# Design review: a minibinder for a DUF1045 domain-containing protein

The target was a DUF1045 domain-containing protein from Aestuariivirga sp.

Target sequence: MLARDPTRSQRRSCRVRIAIYFTPLPSSLLHRLGSEWLGRNAWTGESVIQPEIQDLAVMTESPRRYGFHATLKPPFTLDDGVTEDHLKEAIERLCSQETSFEVRPRVGNMDGFLALVFDQPSGALQRIAERCVTELDCFRRPPSEAELARRRKTPLTIRQEAFLQQWGYPYVLEEFRFHMTLSGQLAPEALAPLVAAASFHFAPVLSKPVMIDGLTLFTEVEPGAPFTAIQHFPFQTPSPESAR

Starting 72-residue binder: MDLKAIAERFEDSPNFYEDLYRYFKAQGLDDEEILEQLFEIRELIDDDGDGDADDDFNFYSSIRRLFRRLSR

Structure prediction before any mutation:
């Protein structure tokens, strides 16, 4: 039984990418509304009927591939010598040290992209994202010279370049903006009415706080495949006596 | 215009998108037209094996920053 030498991206699991996202639990209204807006359920991989809004399918094509989510640790390939089970154990330990917390997003315009945004960043959101990037970095395969060259074609600030070298992605830590993407890039005349439509669509769930209640492991099983949610790792539930 | 051929002409430039901006500016394009061309070129040359949904936003943000620097 000799496995083929993994010398190309076409090898079995060597091209599987993993990401650590926040996504609402499948039973939640927020998950249903987000999946309907994007036209895809990231847990099942199934297409979902979208609201009857002109051109919505085209305008949501880019984020649909990833599903309704917020990035905490960007997609990466596992390093040699570690396994997905090792990573899951580390995620579980990280989550056991965190407590669920509430946030209040709104539908907004993020420089030409429709998203759920936050006007004032939560310290807890920033901390969780930083922990995901830094504490799980040992599982990440370093980028190839070709990958680094591609990212360096886009002009990076000094800090973004340093983060690329250290963490494999330039838009982390101080360069990170927590959000949940709802469209590709849109011209202003298309974006303004879509903000109104999305505000209506999400109103039933955004009238109340949203719970950040855990991390979810997503995978891209082969290059170009949609990302799929495969496992939720819950945070601890707040105790009434621990609230001050 | 053949965007793949244009991108190949600049593929070894240490200032790839800046040189493309100057090239398209010389062709008479305005900044919004250039932004569209650079995004299309990025789609032609980018292997998305290391990407995320946020990469498009971050690309546009970086290019807009470049344009502000070059337009002075």

All structures and outcomes here were computed by prediction, and none was measured in an assay.

1. D52K with I63M appeared, in the prediction, to impair binding. Binder loop residue 52 left target P75 for Y66, while M63, in helix 4, kept the contact with target P155. The pose shifted, and the binder lost hydrogen bonds to target R17 and H179, though it gained one to T71. A lysine may be unwelcome on this arginine-rich surface, but the mutations were not separated. The starting design remained the running best.

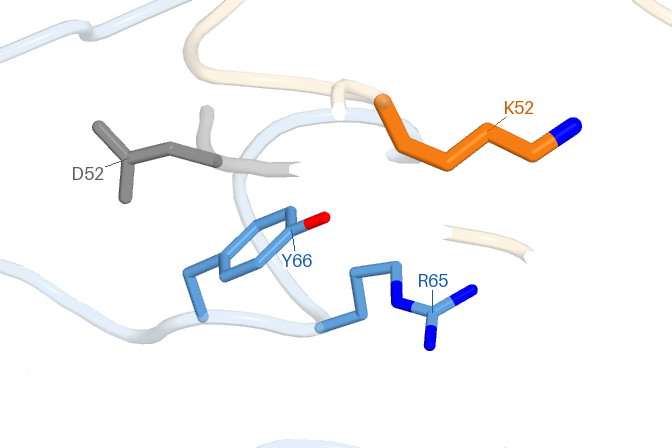
D52K near target R65 and Y66, with the old binder laid onto the new pose, the old side chain in gray, the new one in orange and target residues in blue. The close-ups each come from a single predicted structure, whose polar contacts are dashed; the discussion ignores those that don't recur across predictions.

2. With E11D and F59H included, the binder was predicted to track the running best closely. Loop residue D11 kept the backbone hydrogen bond to target K153 and added a salt bridge. In helix 4, H59 traded packing on target T154 for hydrogen bonds to T154 and Y171. These polar gains may have been offset by binder D54 losing its bond to target H179. Neither mutation was kept.

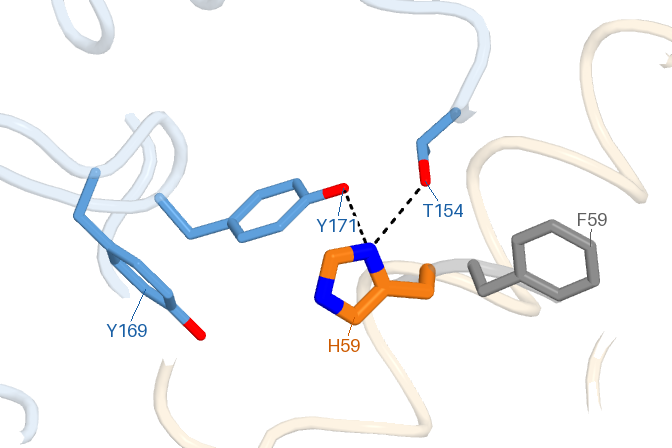
F59H with target T154, Y169 and Y171.

3. F16Y with G51A amounted to a neutral change in predicted binding. Y16, in helix 2, lay against target K153 as the phenylalanine had, and loop residue A51 preserved the backbone hydrogen bond to target R17. Neither the added hydroxyl nor the methyl found a new partner, and both were dropped.

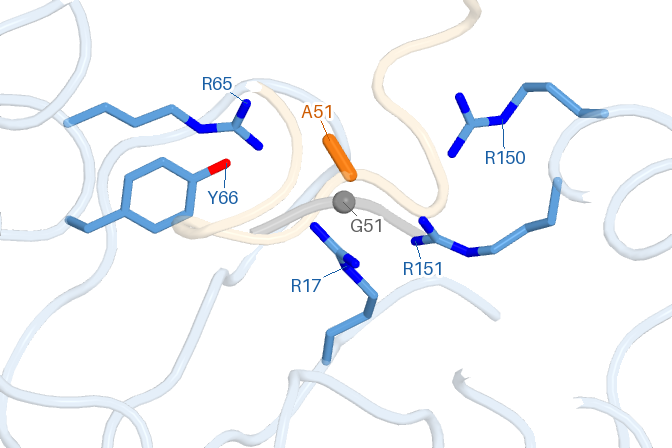
G51A with target R17, R65, Y66, R150 and R151.

4. In the model, E11K with F16Y rendered the binder no more or less sticky toward the target. Both positions kept their contacts with target K153. Binder residue 11 bonded through the backbone, which probably explains why even a charge reversal was tolerated. The running best stood.

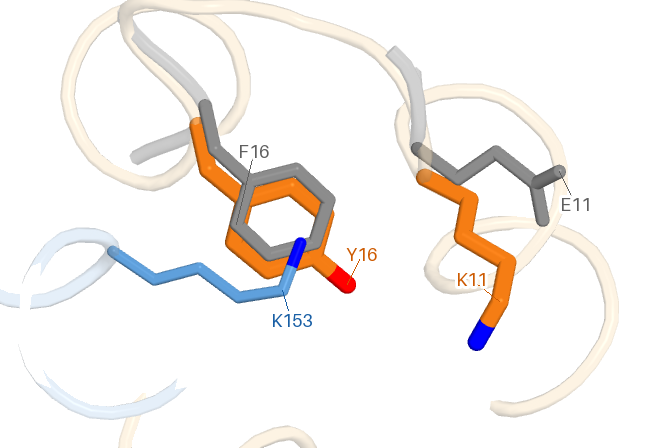
E11K and F16Y beside target K153.

5. Judged against the running best, the F16Q and N58I mutant had a looser predicted hold. Q16 only grazed target K153, and the neighboring binder Y17 lost target T154. In helix 4, I58 kept target Y171 and also reached Y169. Since tyrosine had been tolerated at 16, losing the ring that lay along the lysine was a plausible cause, though N58I could have contributed. The mutant was discarded.

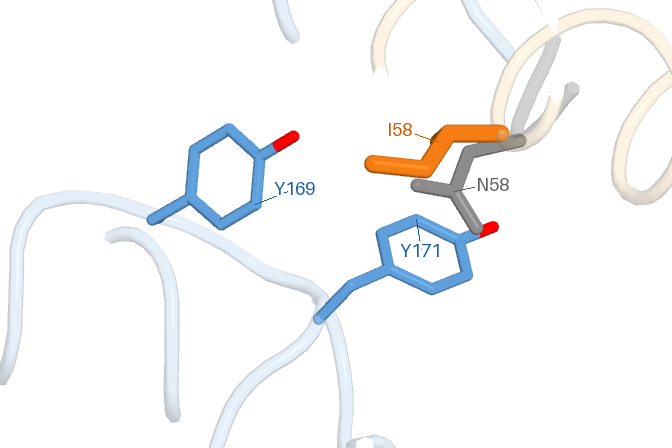
N58I with target Y169 and Y171.

6. G49A with Y60K appeared to have no effect on predicted binding. Loop residue A49 retained the backbone hydrogen bond to target R17. In helix 4, K60 reproduced the tyrosine's contacts with target F113 and Q185 and added a bond to the D111 backbone. Lysine's long aliphatic stem could apparently stand in for the ring, but the pair was not kept.

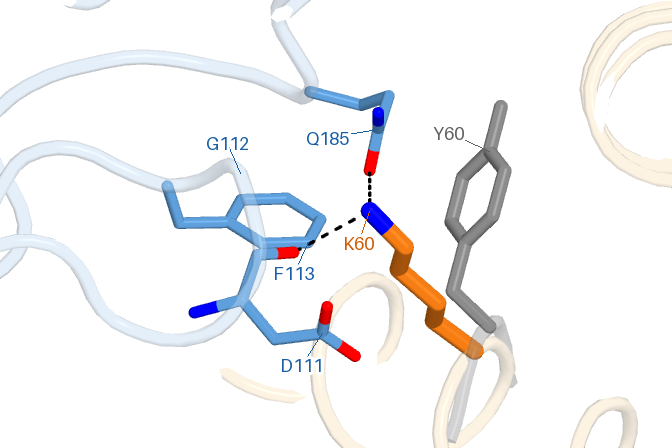
Y60K with target D111, G112, F113 and Q185.

7. With D50F and S61E included, the binder was expected to outbind the running best. Loop residue D50 had formed salt bridges with target R150 and R151 but sat close to the like-charged E147. F50 instead packed against target E147 and R150, and binder D52 took up a salt bridge to target R151. In helix 4, position 61 went from no steady contact to a salt bridge with target R177, despite the nearby acid D111. Relieved repulsion, new packing and the new ion pairs could all have helped. Both mutations were carried forward.

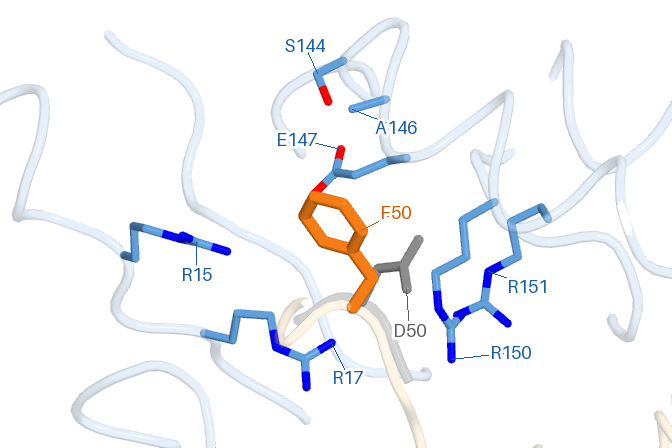
D50F with target R17, E147, R150 and R151.

8. The predicted verdict on E11Q with D48N was a neutral change. Q11 kept the backbone bond to target K153, again suggesting that its side chain mattered little. Loop residue N48 gave up the salt bridge to target R150 and only brushed R17, so that ion pair seemed dispensable at this stage. Neither mutation was adopted.

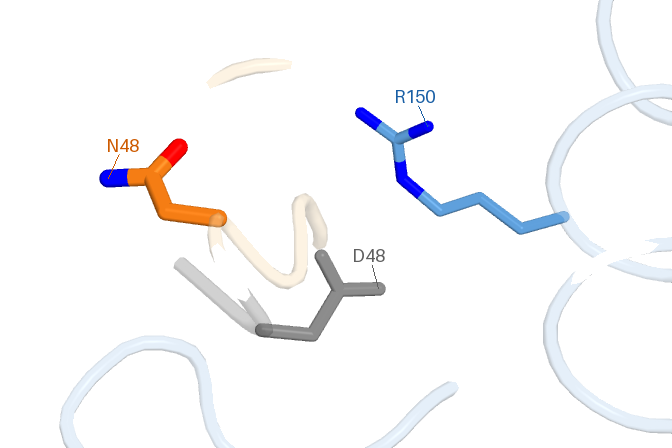
D48N beside target R150.

9. I45E with G51Y made the modelled binder stickier toward the target. In helix 3, I45 had rested against target K153; E45 formed a salt bridge with it and a backbone hydrogen bond with R150. Position 51 exchanged its backbone bond to target R17 for one to Y66, and the tyrosine also bonded to the R150 backbone. An acid suits this basic patch, and tyrosine offers reach that glycine lacks, but their shares of the gain were unknown. This mutant became the running best.

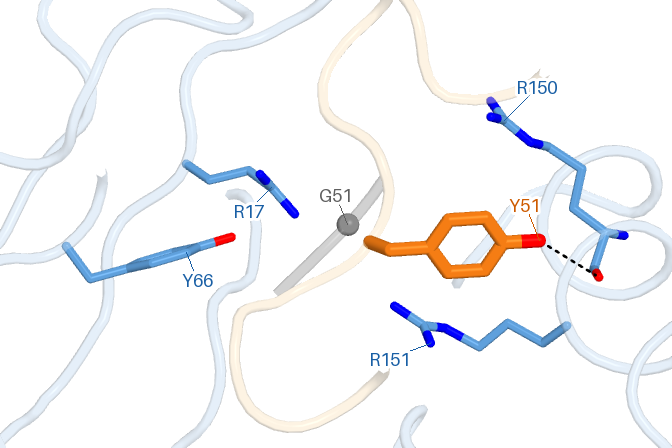
G51Y with target R17, Y66, R150 and R151.

10. Against the running best, the A53V and D56A mutant's predicted hold was neither firmer nor looser. Loop residue V53 added packing on target P63 but lost a backbone bond to Y66. In helix 4, A56 lost the hydrogen bond to target S62 and stayed against F113. The small gains and losses may have cancelled, and the pair was set aside.

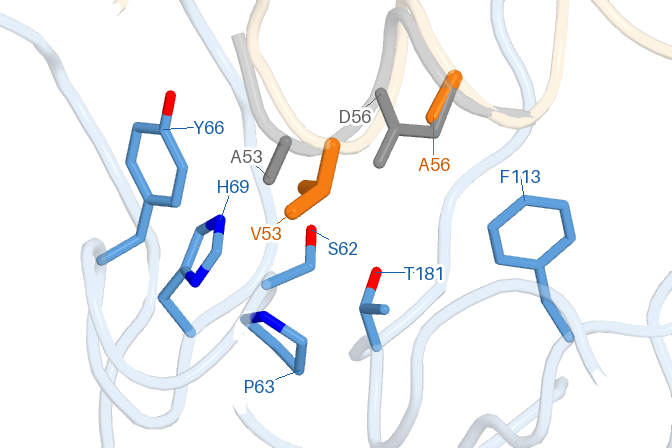
A53V and D56A with target S62, P63, Y66 and F113.

11. D56P with F57W appeared to leave predicted binding unchanged. P56, like alanine, kept target F113 without the bond to S62. Next to it in helix 4, W57 retained target M110, F113 and R177, lost D111, and bonded to the M110 backbone. The site accommodated a larger ring without evident benefit, and the running best stood.

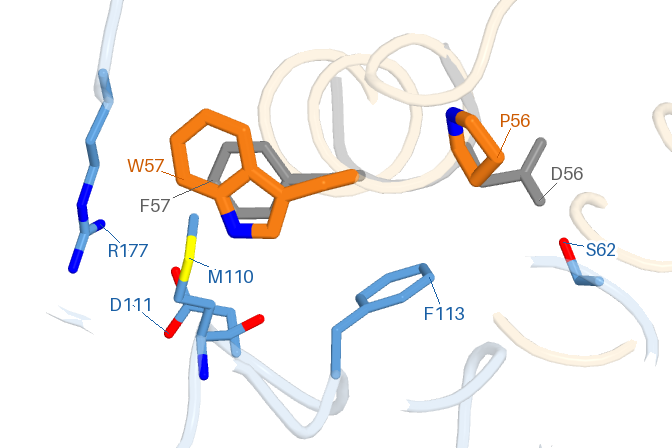
F57W and D56P with target S62, M110, D111, F113 and R177.

12. With G49I and F57Y included, the binder was predicted to underperform the running best. G49 had made a backbone bond to target R17, whereas I49 scarcely reached R17 or E147. Y57 kept target M110 and F113 but lost D111 and R177, and the pose shifted. Alanine had been tolerated at 49 earlier, so a bulky, branched residue may have strained the loop, although the hydroxyl at 57 could also have been responsible. Both were dropped.

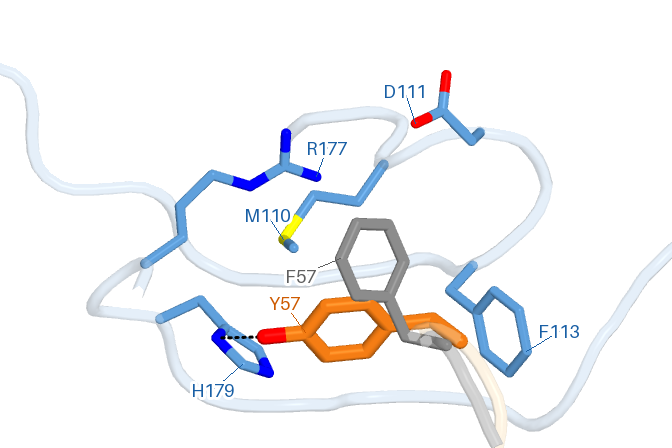
F57Y with target M110, D111, F113, R177 and H179.

13. D48Q with N58V was, by prediction, a large setback. D48 had packed on target R11 and paired with R150; Q48 merely skimmed G224. V58 still contacted target Y171, but binder D46 lost target R150, and binder R65 lost target T157 and Q160. Because D48N had been tolerated on an earlier design, charge loss alone was an incomplete explanation. Valine, like the isoleucine tried at 58, is beta-branched and may have suited the helix poorly. The mutant was discarded.

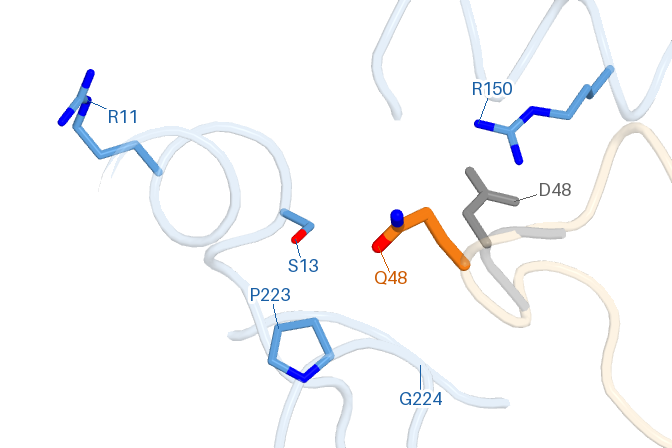
D48Q with target R11, R150, P223 and G224.

14. D56P with N58F rendered the binder stickier in the model. P56 again kept target F113 and gave up S62, while F58 replaced asparagine against target Y171. The binder's residues 45, 48 and 49 gained backbone bonds to target R11, G224 and R12, respectively. Proline can stabilize the start of a helix, and phenylalanine offers aromatic packing against tyrosine. The neutral result for D56P with F57W hinted at a role for F58, without isolating it. Both were carried forward.

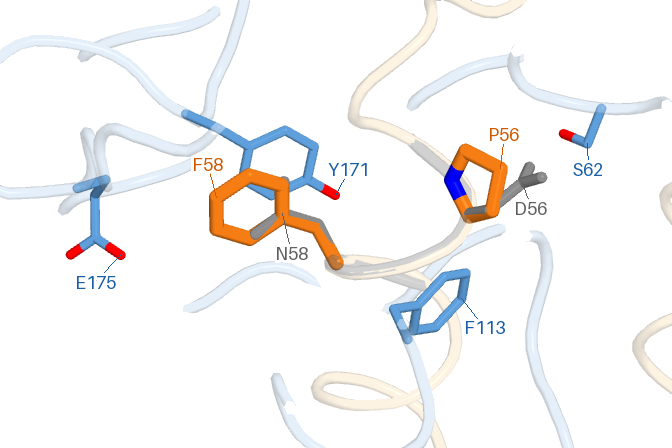
D56P and N58F with target S62, F113, Y171 and E175.

15. Compared with the running best, the D46L and D47G mutant had a far looser predicted hold. D46, in helix 3, had only grazed target R11 and R150, while loop residue D47 had formed a salt bridge with R11. Neither replacement made a steady contact. The pose shifted, and binder D48 lost its salt bridges to both arginines. Removing the acids and adding a flexible glycine probably unsettled the whole loop. Neither was kept.

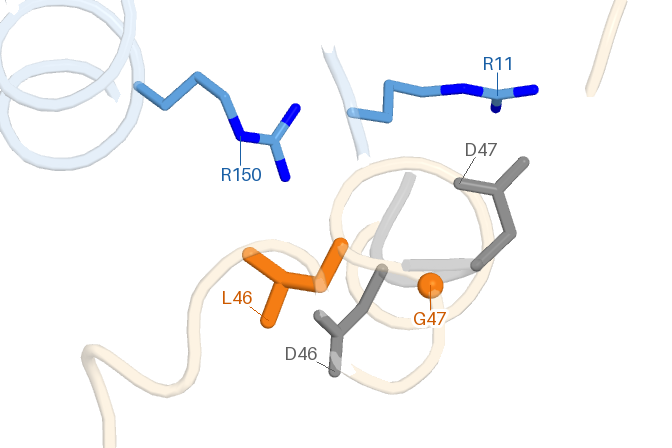
D47G and D46L with target R11 and R150.

16. D12E with I63M appeared to make no difference to predicted binding. Loop position 12 had no steady target contact before or after. M63 settled against target P155, which the isoleucine had by now only brushed. This tolerance made D52K the likelier cause of the first mutant's loss, although the background had changed. The pair was not adopted.

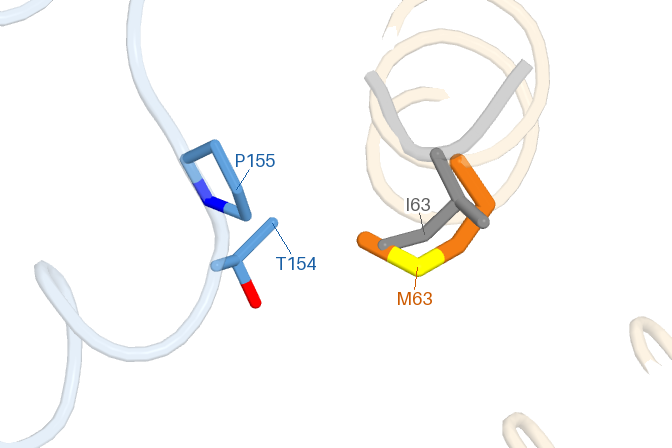
I63M with target T154 and P155.

17. With Y17H and F50E included, the binder was expected to fall far short of the running best. F50 had packed against target R12, E147, R150 and R151 and made a backbone bond to R17. E50 lost all this and placed a negative charge beside target E147, as the original aspartate had. In helix 2, H17 kept target K153 and exchanged T154 for P155, while binder F16 lost target K153. Position 50 seemed the likelier cause, though it was not tested alone. The mutant was discarded.

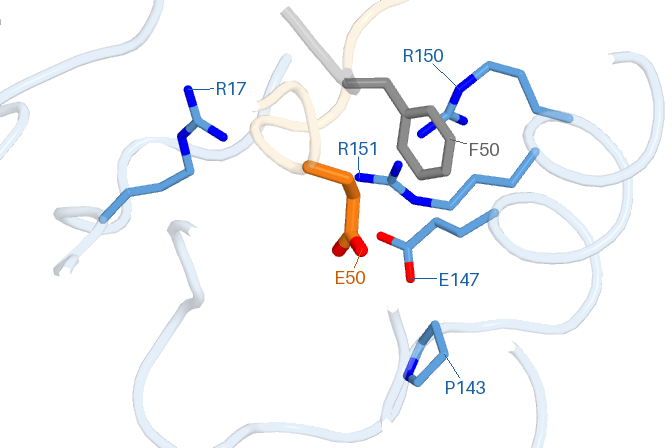
F50E near target R17, E147, R150 and R151, with the old binder laid onto the new pose.

18. E11D with R64K came out as a neutral change in the prediction. Binder residue 11 only grazed target K153 in either form, and K64, in helix 4, was as marginal against target D111 as the arginine had been. These conservative swaps at the edge of the interface were not kept.

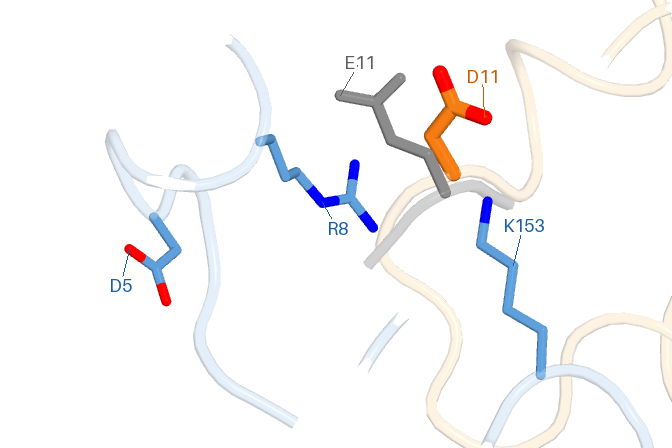
E11D with target D5, R8 and K153.

The best design overall was mutant 14, carrying I45E, D50F, G51Y, D56P, N58F and S61E. Its predicted binding was far better than the starting design's, and its interface was modelled with confidence.

Final sequence: MDLKAIAERFEDSPNFYEDLYRYFKAQGLDDEEILEQLFEIRELEDDDGFYDADDPFFFYESIRRLFRRLSR

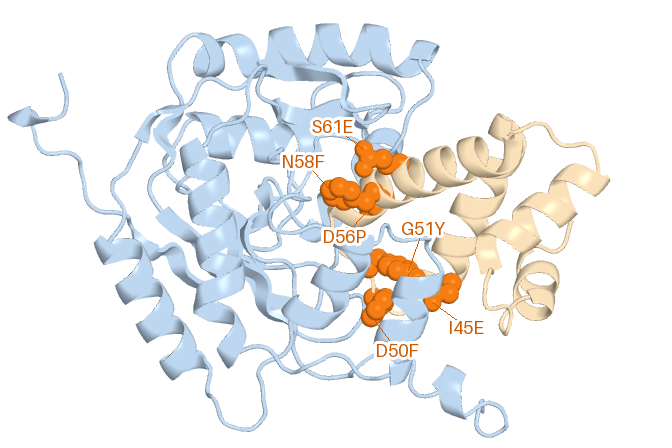
The final complex, with the target in pale blue, the binder in pale orange and side chains that differ from the start as orange spheres.

The predictions favored an acidic stretch, with binder E45, D47, D48, D52 and D55 meeting target R11, R17, R150 and R151. Within it, they favored a small residue at 49, phenylalanine at 50 beside target E147, and tyrosine at 51. In helix 4, they favored P56 and F57 against target F113, F58 against target Y171, and an acid at 61 for target R177. Aromatic residues at binder positions 16 and 17 covered target K153, while positions 11, 12 and 64 tolerated the changes tried.

The predictions disfavored an acid at 50, lysine at 52, branched bulk at 49, beta-branching at 58, glutamine at 16 or 48, and removing the acids at 46 and 47 together. Since every mutation was tested in a pair, these single-position preferences remained inferences.